# An antibody Fv against a bacterial DUF2442 domain-containing protein

Target, a DUF2442 domain-containing protein: MIPRVITVKYLDYYKLRLTFEDNKKVEIDLKPYLWGEAFEPLKKIEYFKKVRIDETTGTIMWPNGTDLSPEFLYKQSQ

Starting Fv, with each chain numbered sequentially: VH: QVKLVESGGGVVQPGRSLRLSCEASGFTFRGGITHWVRQAPGKGLEWVAVIYRGESFKYYADSVKGRFTISRDNSKNTVFMQMDSLRAEDTAVYYCHRVRFDGEYLLTYWGQGTLVTVSS VL: DIQMTQSPSTLSASVGDRVTITCRASQSIDDDLAWYQQKAGKAPKLLIYKATSLESGVPSRFSGSGSETDFTLTISSLQPDDVATYYCQQLKSSSHTFGQGTKVEIK

Predicted structure:
């Protein structure tokens, strides 16, 4: 079972730093993954910065309800 | 294991209403987008409506605007479509279609459909 | 609305033939395109996403190419199990419009 994401921090560009509940830390550039209609608003940095932790799903989410799975994010380890 | 089950189809006269349901099992509504897609007998697929998980983002095909309303109840993992002022041209199998963009992947799910027949 | 024009409407070929189905978008959709296979009486099944990425469990004889406005689905060697109707779907806008469909038959 993949650990939940517990913190998210905006770095710059389309980059985030994530901490998982097992204390793993991931820095990821999300630019390559902003495709499809759900992610189109995220191409605007002002919207991208609105990311938060969603307690229900245990991952990052944007205001329109778009998220990324903990499985995808965890695989992006440094 | 993810399953989508549509219900609420039937035979109705023009001008009447039906309410379709799409119940999801085997997952929560995690970041996904739910669409209704219809297919008239012997015809191709036609997109009808979409609802997002966050905020009340809803969009409709021009052919159904003002007559159809999509809604959701997250506590029941269910998406609804209220279809008012039905016309013969709305006769179709209605599919619940869920889509998730997840990094490099696209996750899609389809129900088996529910038939709506609008005739005198 | 983004219109998807699919060609041909019907395609008849022999087992082992290479078949090609095309889809044109009315405006650029980048590579935000999916291809589906639908067999009679069944819901559609995803084959290709993001224009070129093969869905897990789909035979490698299926491939997708193209970007922007012009897209192609190729079956390198047609099999009896490939008899179906194929649809492209744009994923760029919230109105996930489909092409008209291509019915593939075996001669």
């Amino acid at each position: 079972m993949i650990p939940r994401v517990i913190t998210v921090k905006y770095l710059d560009y389309y980059k985030l730093r994530l901490t998982f509940e097992d204390n793993k830390k991931v820095e990821i550039d999300l630019k390559p993954y902003l495709w499809g209609e759900a992610f189109e608003p995220l191409k605007k940095i002002e919207y991208f910065k609105k990311v938060r932790i969603d307690e229900t799903t245990g991952t990052i989410m944007w205001p329109n309800g778009t998220d990324l799975s903990p499985e995808f994010l965890y695989k992006q380890s440094q | 294991q993810v399953k989508l089950v549509e219900s609420g189809g039937g035979v109705v006269q023009p001008g009447r209403s039906l309410r379709l349901s799409c119940e999801a099992s085997g997952f929560t509504f995690r970041g996904g987008i739910t669409h209704w897609v219809r297919q008239a007998p012997g015809k191709g697929l036609e997109w009808v409506a979409v609802i997002y998980r966050g905020e009340s983002f809803k969009y409709y095909a021009d052919s159904v605007k003002g007559r159809f309303t999509i809604s959701r109840d997250n506590s029941k993992n269910t998406v609804f479509m209220q279809m008012d002022s039905l016309r013969a041209e709305d006769t179709a199998v209605y599919y619940c279609h869920r889509v998730r963009f997840d990094g490099e992947y696209l996750l899609t799910y389809w129900g088996q459909g529910t038939l709506v027949t609008v005739s005198s | 609305d983004i219109q998807m024009t699919q060609s041909p409407s019907t395609l008849s070929a022999s087992v082992g033939d290479r078949v090609t189905i095309t889809c044109r978008a009315s405006q650029s959709i980048d590579d935000d395109l999916a291809w589906y296979q639908q067999k009679a009486g069944k819901a559609p099944k995803l084959l290709i996403y993001k224009a070129t990425s093969l869905e897990s469990g789909v035979p490698s004889r299926f491939s997708g190419s193209g970007s922007e406005t012009d897209f192609t689905l190729t079956i390198s060697s047609l099999q009896p199990d490939d008899v179906a109707t194929y649809y492209c779907q744009q994923l760029k806008s919230s109105s996930h419009t489909f092409g008209q469909g291509t019915k593939v038959e075996i001669k």

Every structure and binding effect described here was predicted by computer, and none was measured.

## CDR-H3 and its contacts

Step 1 introduced VH F101Q and G103I into the starting design, the first incumbent. Predicted binding was much weaker. VH Phe101 had lain along the target loop from Trp35 to Phe39, and the backbone of VH Gly103 had hydrogen-bonded to target Trp35. The variant could not be placed reliably, so its contacts are unknown. Losing a broad aromatic surface or stiffening a flexible turn could each have been responsible.

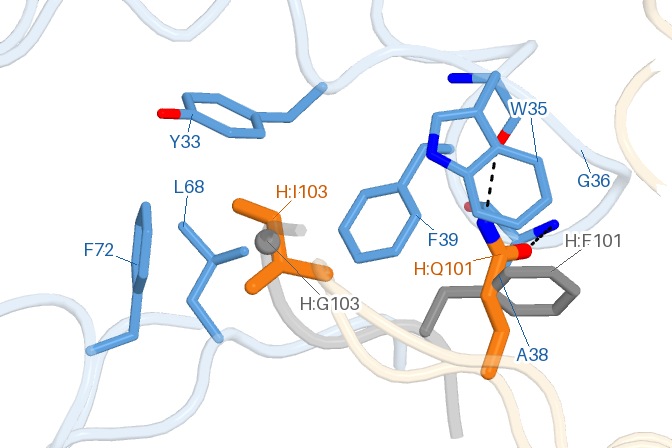
VH F101Q and G103I near target Trp35, Gly36, Ala38 and Phe39, with old side chains in gray, new ones in orange and target residues in blue. These views use one predicted model apiece and draw its polar contacts as dashes; a bond that most other predictions lack is treated as absent in the text.

Step 2, VH D102Y, was predicted to destabilize the complex greatly. Aspartate had hydrogen-bonded to the side chain and backbone of target Ser69. Tyrosine gave up those bonds, instead touching target Ser69, Glu71 and Phe72 and bonding to Lys75. The backbone bond to target Trp35 moved from VH Gly103 to Glu104, and the one between VH Gly54 and target Asn64 vanished. A short, well-placed acceptor apparently suited this spot better than a large ring.

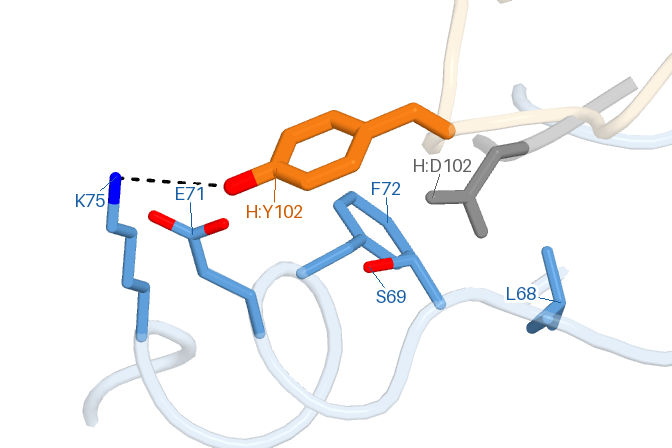
VH D102Y beside target Ser69, Glu71, Phe72 and Lys75.

In step 3, VH L106Q was expected to give a far weaker binder. Leucine had rested against target Trp35, and the glutamine variant had no dependable modelled position. A polar amide is probably a poor replacement for hydrocarbon against an indole ring.

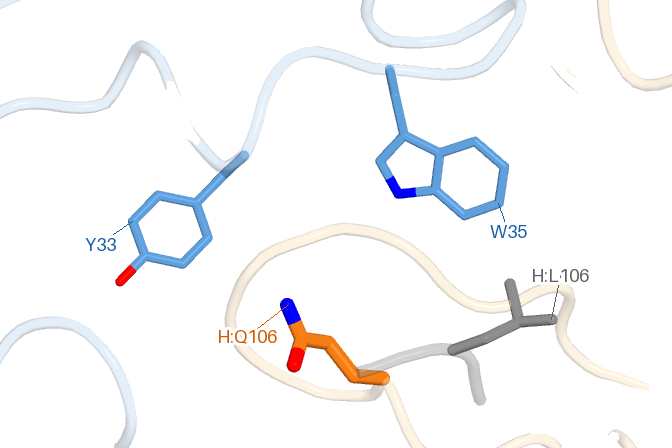
VH L106Q with target Tyr33 and Trp35.

## The loops around target Glu37

Step 4 paired VH Y52L with R53L, and the variant was predicted to bind much worse. VH Tyr52 had hydrogen-bonded to target Glu37 and touched Asn64, while VH Arg53 had formed a salt bridge with target Asp54. The new complex was too uncertain to read. Leucine can make neither polar interaction, although the cost could not be divided between the mutations.

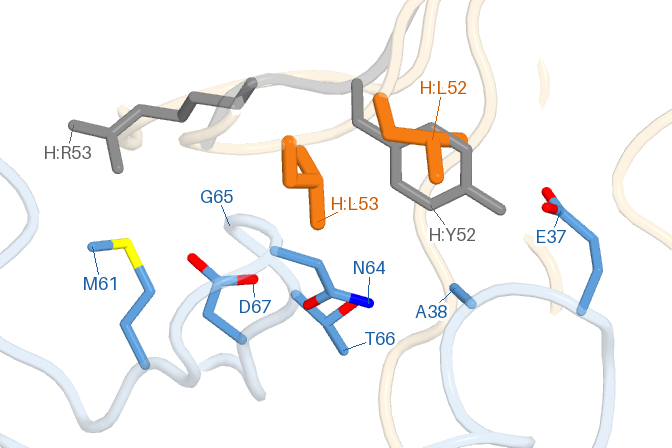
VH Y52L and R53L, laid onto the earlier design's pose, near target Glu37, Asn64 and Asp67.

With VL S93V in step 5, predicted binding was essentially unchanged. Serine and valine both only grazed target Glu37, so there seemed little to gain or lose. The starting design remained the incumbent.

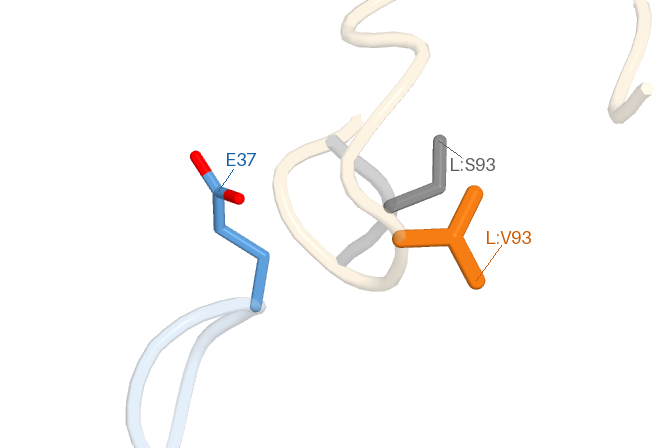
VL S93V near target Glu37.

Step 6 combined VH R30Y and VL H96T and was computed to be highly favorable, making it the new incumbent. VH Tyr30 leaned on target Thr57, as arginine had. VL Thr96 kept contact with target Glu37 but lost the histidine's hydrogen bond, and VL Ser94 also stopped bonding to that glutamate. Meanwhile, VH Tyr52 gained a bond to its backbone, and VL Lys92 settled against target Glu40. The smaller threonine may have let Glu37 seat more comfortably, but neither mutation was tested alone.

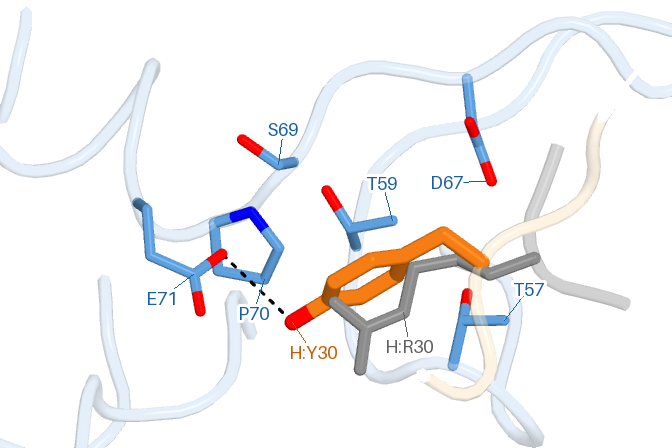
VH R30Y among target Thr57, Thr59, Asp67 and Pro70.

In step 7, VH I33S with VL L91I left predicted binding much weaker. VH Ile33 had lain against target Glu37 and Ala38, whereas serine offered only a hydrogen bond to Glu37. VL Ile91 kept the leucine's backbone bond to Glu37 and touched target Trp35 through Glu37, but VH Tyr52 lost its newly gained backbone bond. The added polar contact may have been poor compensation for lost nonpolar surface, or the branched isoleucine may have fitted awkwardly.

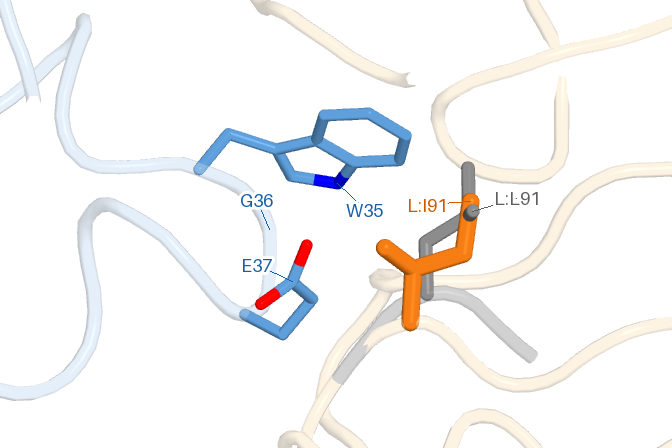
VL L91I beside target Trp35, Gly36 and Glu37.

## The rim of the interface

Step 8, VH Y105F, made no appreciable difference to predicted binding. Either ring merely brushed target Trp35, suggesting that the hydroxyl contributed little. A salt bridge appeared between VH Arg53 and target Asp67 without evident benefit, and the incumbent stayed.

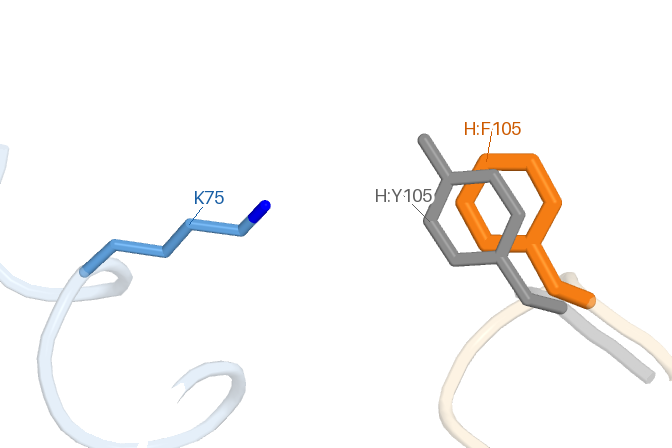
VH Y105F with target Lys75.

Step 9 brought in VH Y30I and VL Y49N, which together were predicted to destabilize the complex severely. VH Ile30 lost the tyrosine's contact with target Thr57 and found no lasting replacement. At framework position 49 of VL, asparagine scarcely reached the target Trp35 that tyrosine had covered. VH Ile33 also left target Ala38, and VH Tyr52 lost a hydrogen bond to Glu37. Both new side chains were shorter, and either loss of reach could have mattered.

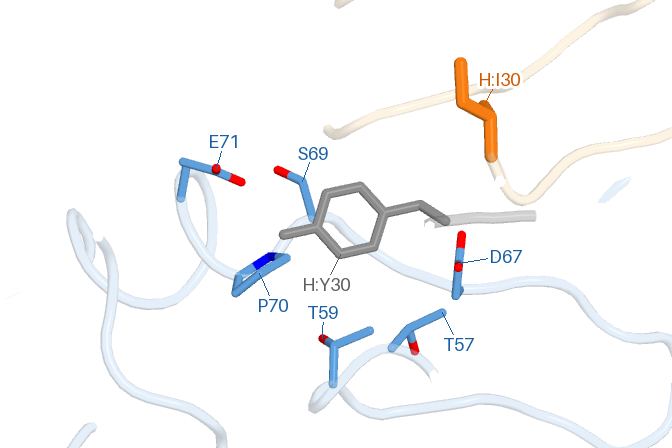
VH Y30I among target Thr57, Thr59, Asp67 and Pro70.

The step 10 variant, VH E104G with VL T52S, was predicted to bind better and became the incumbent. VH Glu104 had only skimmed target Tyr33 and Trp35. Glycine took over the backbone hydrogen bond to Trp35 from VH Gly103, while VL position 52 made no persistent target contact as either residue. Added flexibility, or removal of a charge beside aromatic rings, may have helped, though a contribution from the VL mutation could not be excluded.

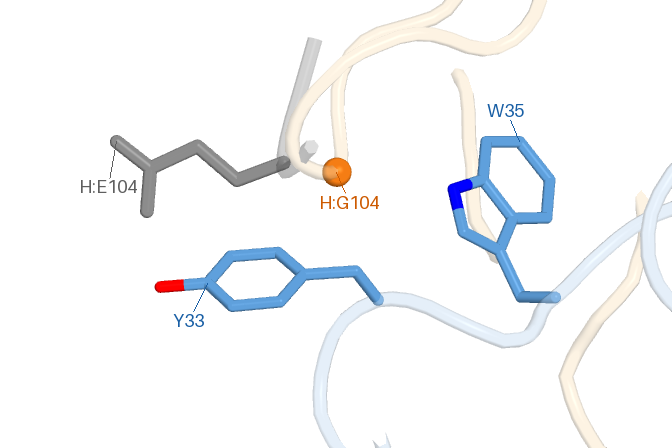
VH E104G beside target Tyr33 and Trp35.

Step 11 restored arginine through VH Y30R and added VH S56E. Predicted binding stayed about level, so neither was kept. Tyrosine had touched target Thr56 and Thr57, arginine touched only Thr57, and VH position 56 remained clear of the target. Unless the mutations offset each other, arginine served about as well as tyrosine, hinting that the gain in step 6 owed more to VL H96T.

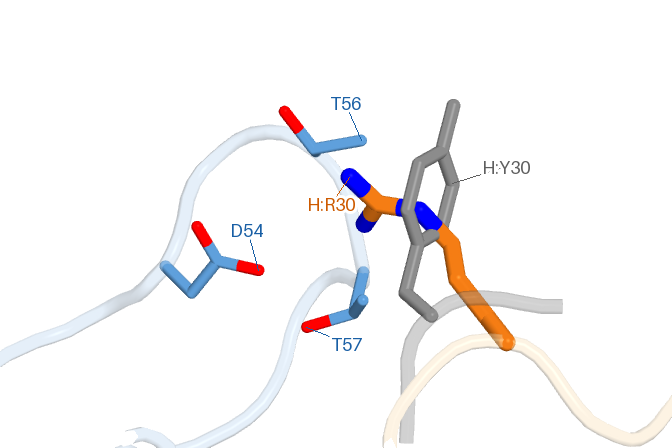
VH Y30R near target Asp54, Thr56 and Thr57.

Step 12, VH L107F, was predicted to stabilize the complex and was carried forward as the incumbent. Neither leucine nor phenylalanine made sustained contact with the target. Elsewhere, VH Tyr30 gained contact with target Thr59, and VH Arg53 left target Met61. These shifts did not clearly explain the result, but the larger ring may have supported the base of CDR-H3.

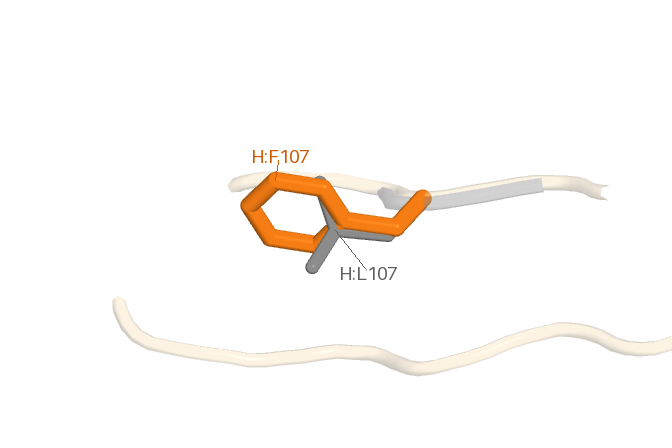
VH L107F, with no target residue close enough to be drawn.

## The target's Trp35 loop and Ser69

In step 13, VH I33V with VH F101L was expected to make a weaker binder. VH Val33 still touched target Glu37 but no longer Ala38. VH Leu101 retained target Trp35, Gly36 and Phe39 but lost the phenylalanine's contacts with Glu37 and Ala38. VH Tyr52 shifted toward Ala38, giving up a hydrogen bond and close contact with Glu37. Shrinking both side chains probably left this stretch underfilled.

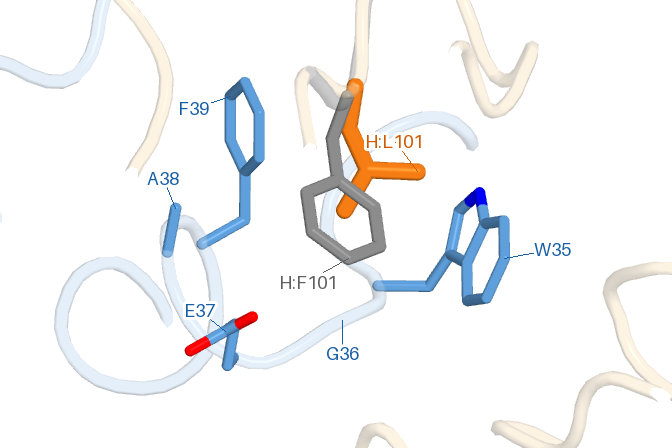
VH F101L along target Trp35, Gly36, Glu37, Ala38 and Phe39.

Step 14 joined VH V50P to VL S93Y and was computed to be strongly unfavorable. Proline lost the valine's marginal contact with target Glu37, while VL Tyr93, like serine, hardly met that residue. VH Phe57 also came away from target Asn64. Such small contact changes did not account for the outcome. Proline may have distorted the strand leading into CDR-H2, though the bulky tyrosine was not tested separately.

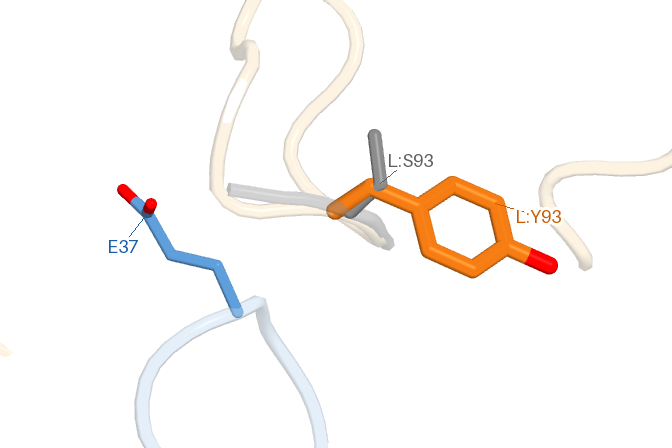
VL S93Y near target Glu37.

For step 15, VH D102S plus VH Y105R, predicted binding was far weaker. VH Ser102 kept the hydrogen bond to the backbone of target Ser69 but lost the aspartate's side-chain bond and snug contact. VH Arg105 stayed as peripheral to target Trp35 as tyrosine had been, and VH Tyr30 lost target Thr59. Together with step 2, this suggested a preference for aspartate at VH position 102, although the new positive charge may have contributed.

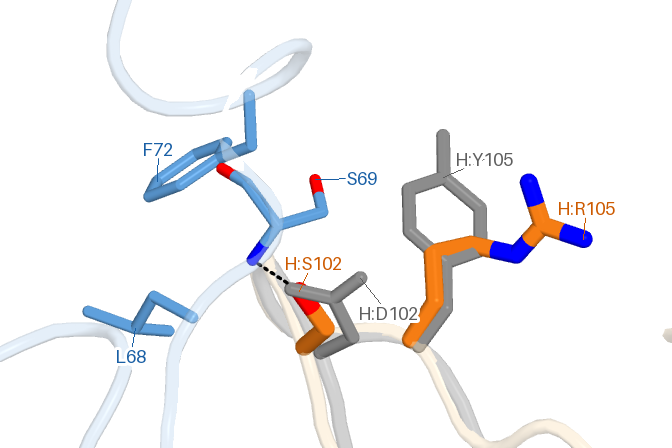
VH D102S and Y105R with target Leu68, Ser69 and Phe72.

Step 16 tried VH F101L again, now with VL D32H, and the variant was predicted to bind much worse. Leucine again missed target Glu37 and Ala38, and VH Tyr52 again lost a hydrogen bond to Glu37. VL His32 removed a like-charge pairing with target Glu40 and bonded to Glu40 and Trp35, but gave up the aspartate's bond to the backbone of target Gly36. VL Asp31 gained a bond to target Trp35, while VH Gly104 lost its own. The apparently improved charge match did not rescue the pair, perhaps because the backbone bonds mattered more.

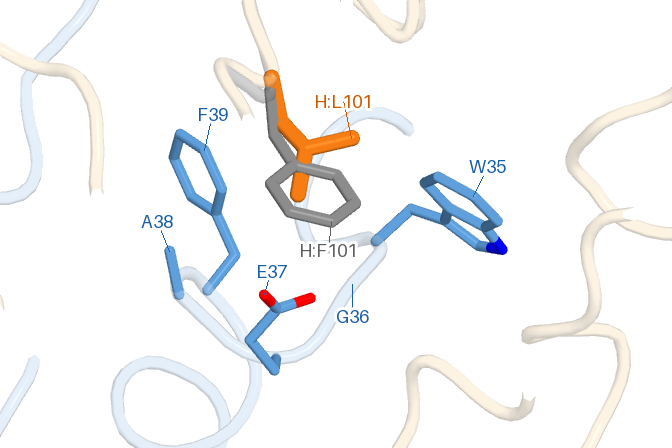
VH F101L against the target stretch from Trp35 to Phe39.

Step 17, VL T96F, was predicted to destabilize the complex substantially. Phenylalanine touched target Glu37 as threonine had, but the surrounding contacts came apart. VH Ile33 lost contact with Glu37, VH His35 lost its hydrogen bond to it, and VH Tyr52 lost the bond to its backbone. The ring probably crowded the glutamate, consistent with the gain when histidine gave way to threonine in step 6.

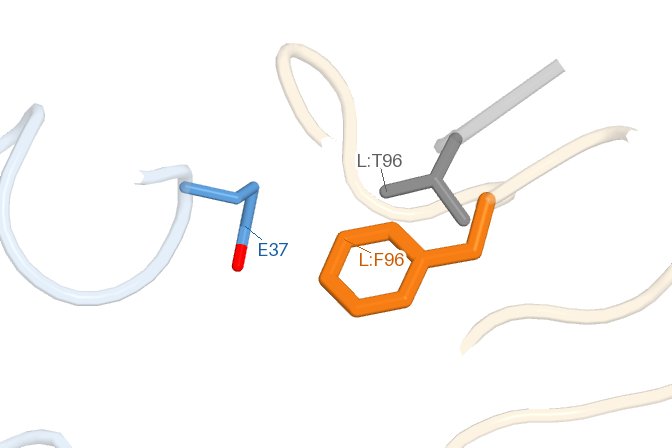
VL T96F beside target Glu37.

## The whole interface

The best design overall was the incumbent from step 12, carrying VH R30Y, E104G and L107F with VL T52S and H96T. It was predicted to bind much better than the starting Fv, and its interface was modelled with confidence.

Final Fv: VH: QVKLVESGGGVVQPGRSLRLSCEASGFTFYGGITHWVRQAPGKGLEWVAVIYRGESFKYYADSVKGRFTISRDNSKNTVFMQMDSLRAEDTAVYYCHRVRFDGGYLFTYWGQGTLVTVSS VL: DIQMTQSPSTLSASVGDRVTITCRASQSIDDDLAWYQQKAGKAPKLLIYKASSLESGVPSRFSGSGSETDFTLTISSLQPDDVATYYCQQLKSSSTTFGQGTKVEIK

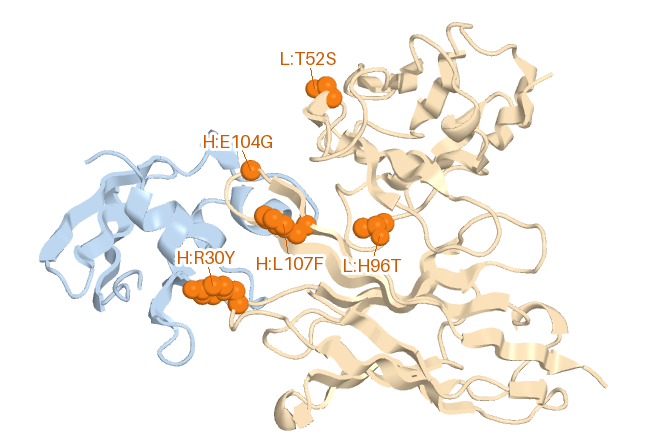
The final complex, with the target in pale blue, the binder in pale orange and side chains that differ from the start as orange spheres.

The predictions favored a binder that enclosed the target loop from Trp35 to Phe39. Target Trp35 was best served by nonpolar surface from VH Phe101, VH Leu106, VL Tyr49 and VL Leu91, with a backbone bond from VH Gly104. Target Glu37 appeared to need both partners and room: hydrogen bonds from VH His35, VH Tyr52 and the VL Leu91 backbone, VH Ile33 alongside, and a small residue such as threonine at VL position 96.

Beyond that loop, the favored design placed VH Asp102 at target Ser69, bridged VH Arg100 to target Asp67 and VL Lys92 to target Glu40, and bonded the VH Gly54 backbone to target Asn64, although only the aspartate was varied. A long side chain, tyrosine or arginine, suited VH position 30 near target Thr57, and phenylalanine was preferred at VH position 107 despite lying off the interface.

The predictions argued against polar replacements for the nonpolar residues around target Trp35, and against large rings at VL position 96 or VH position 102. From paired mutations, they also cautioned against shrinking VH Ile33 or Phe101, stripping the polar groups from VH Tyr52 and Arg53, or putting proline at VH position 50. New hydrogen bonds did not bring stronger predicted binding when they came at the expense of the existing fit around the target loop.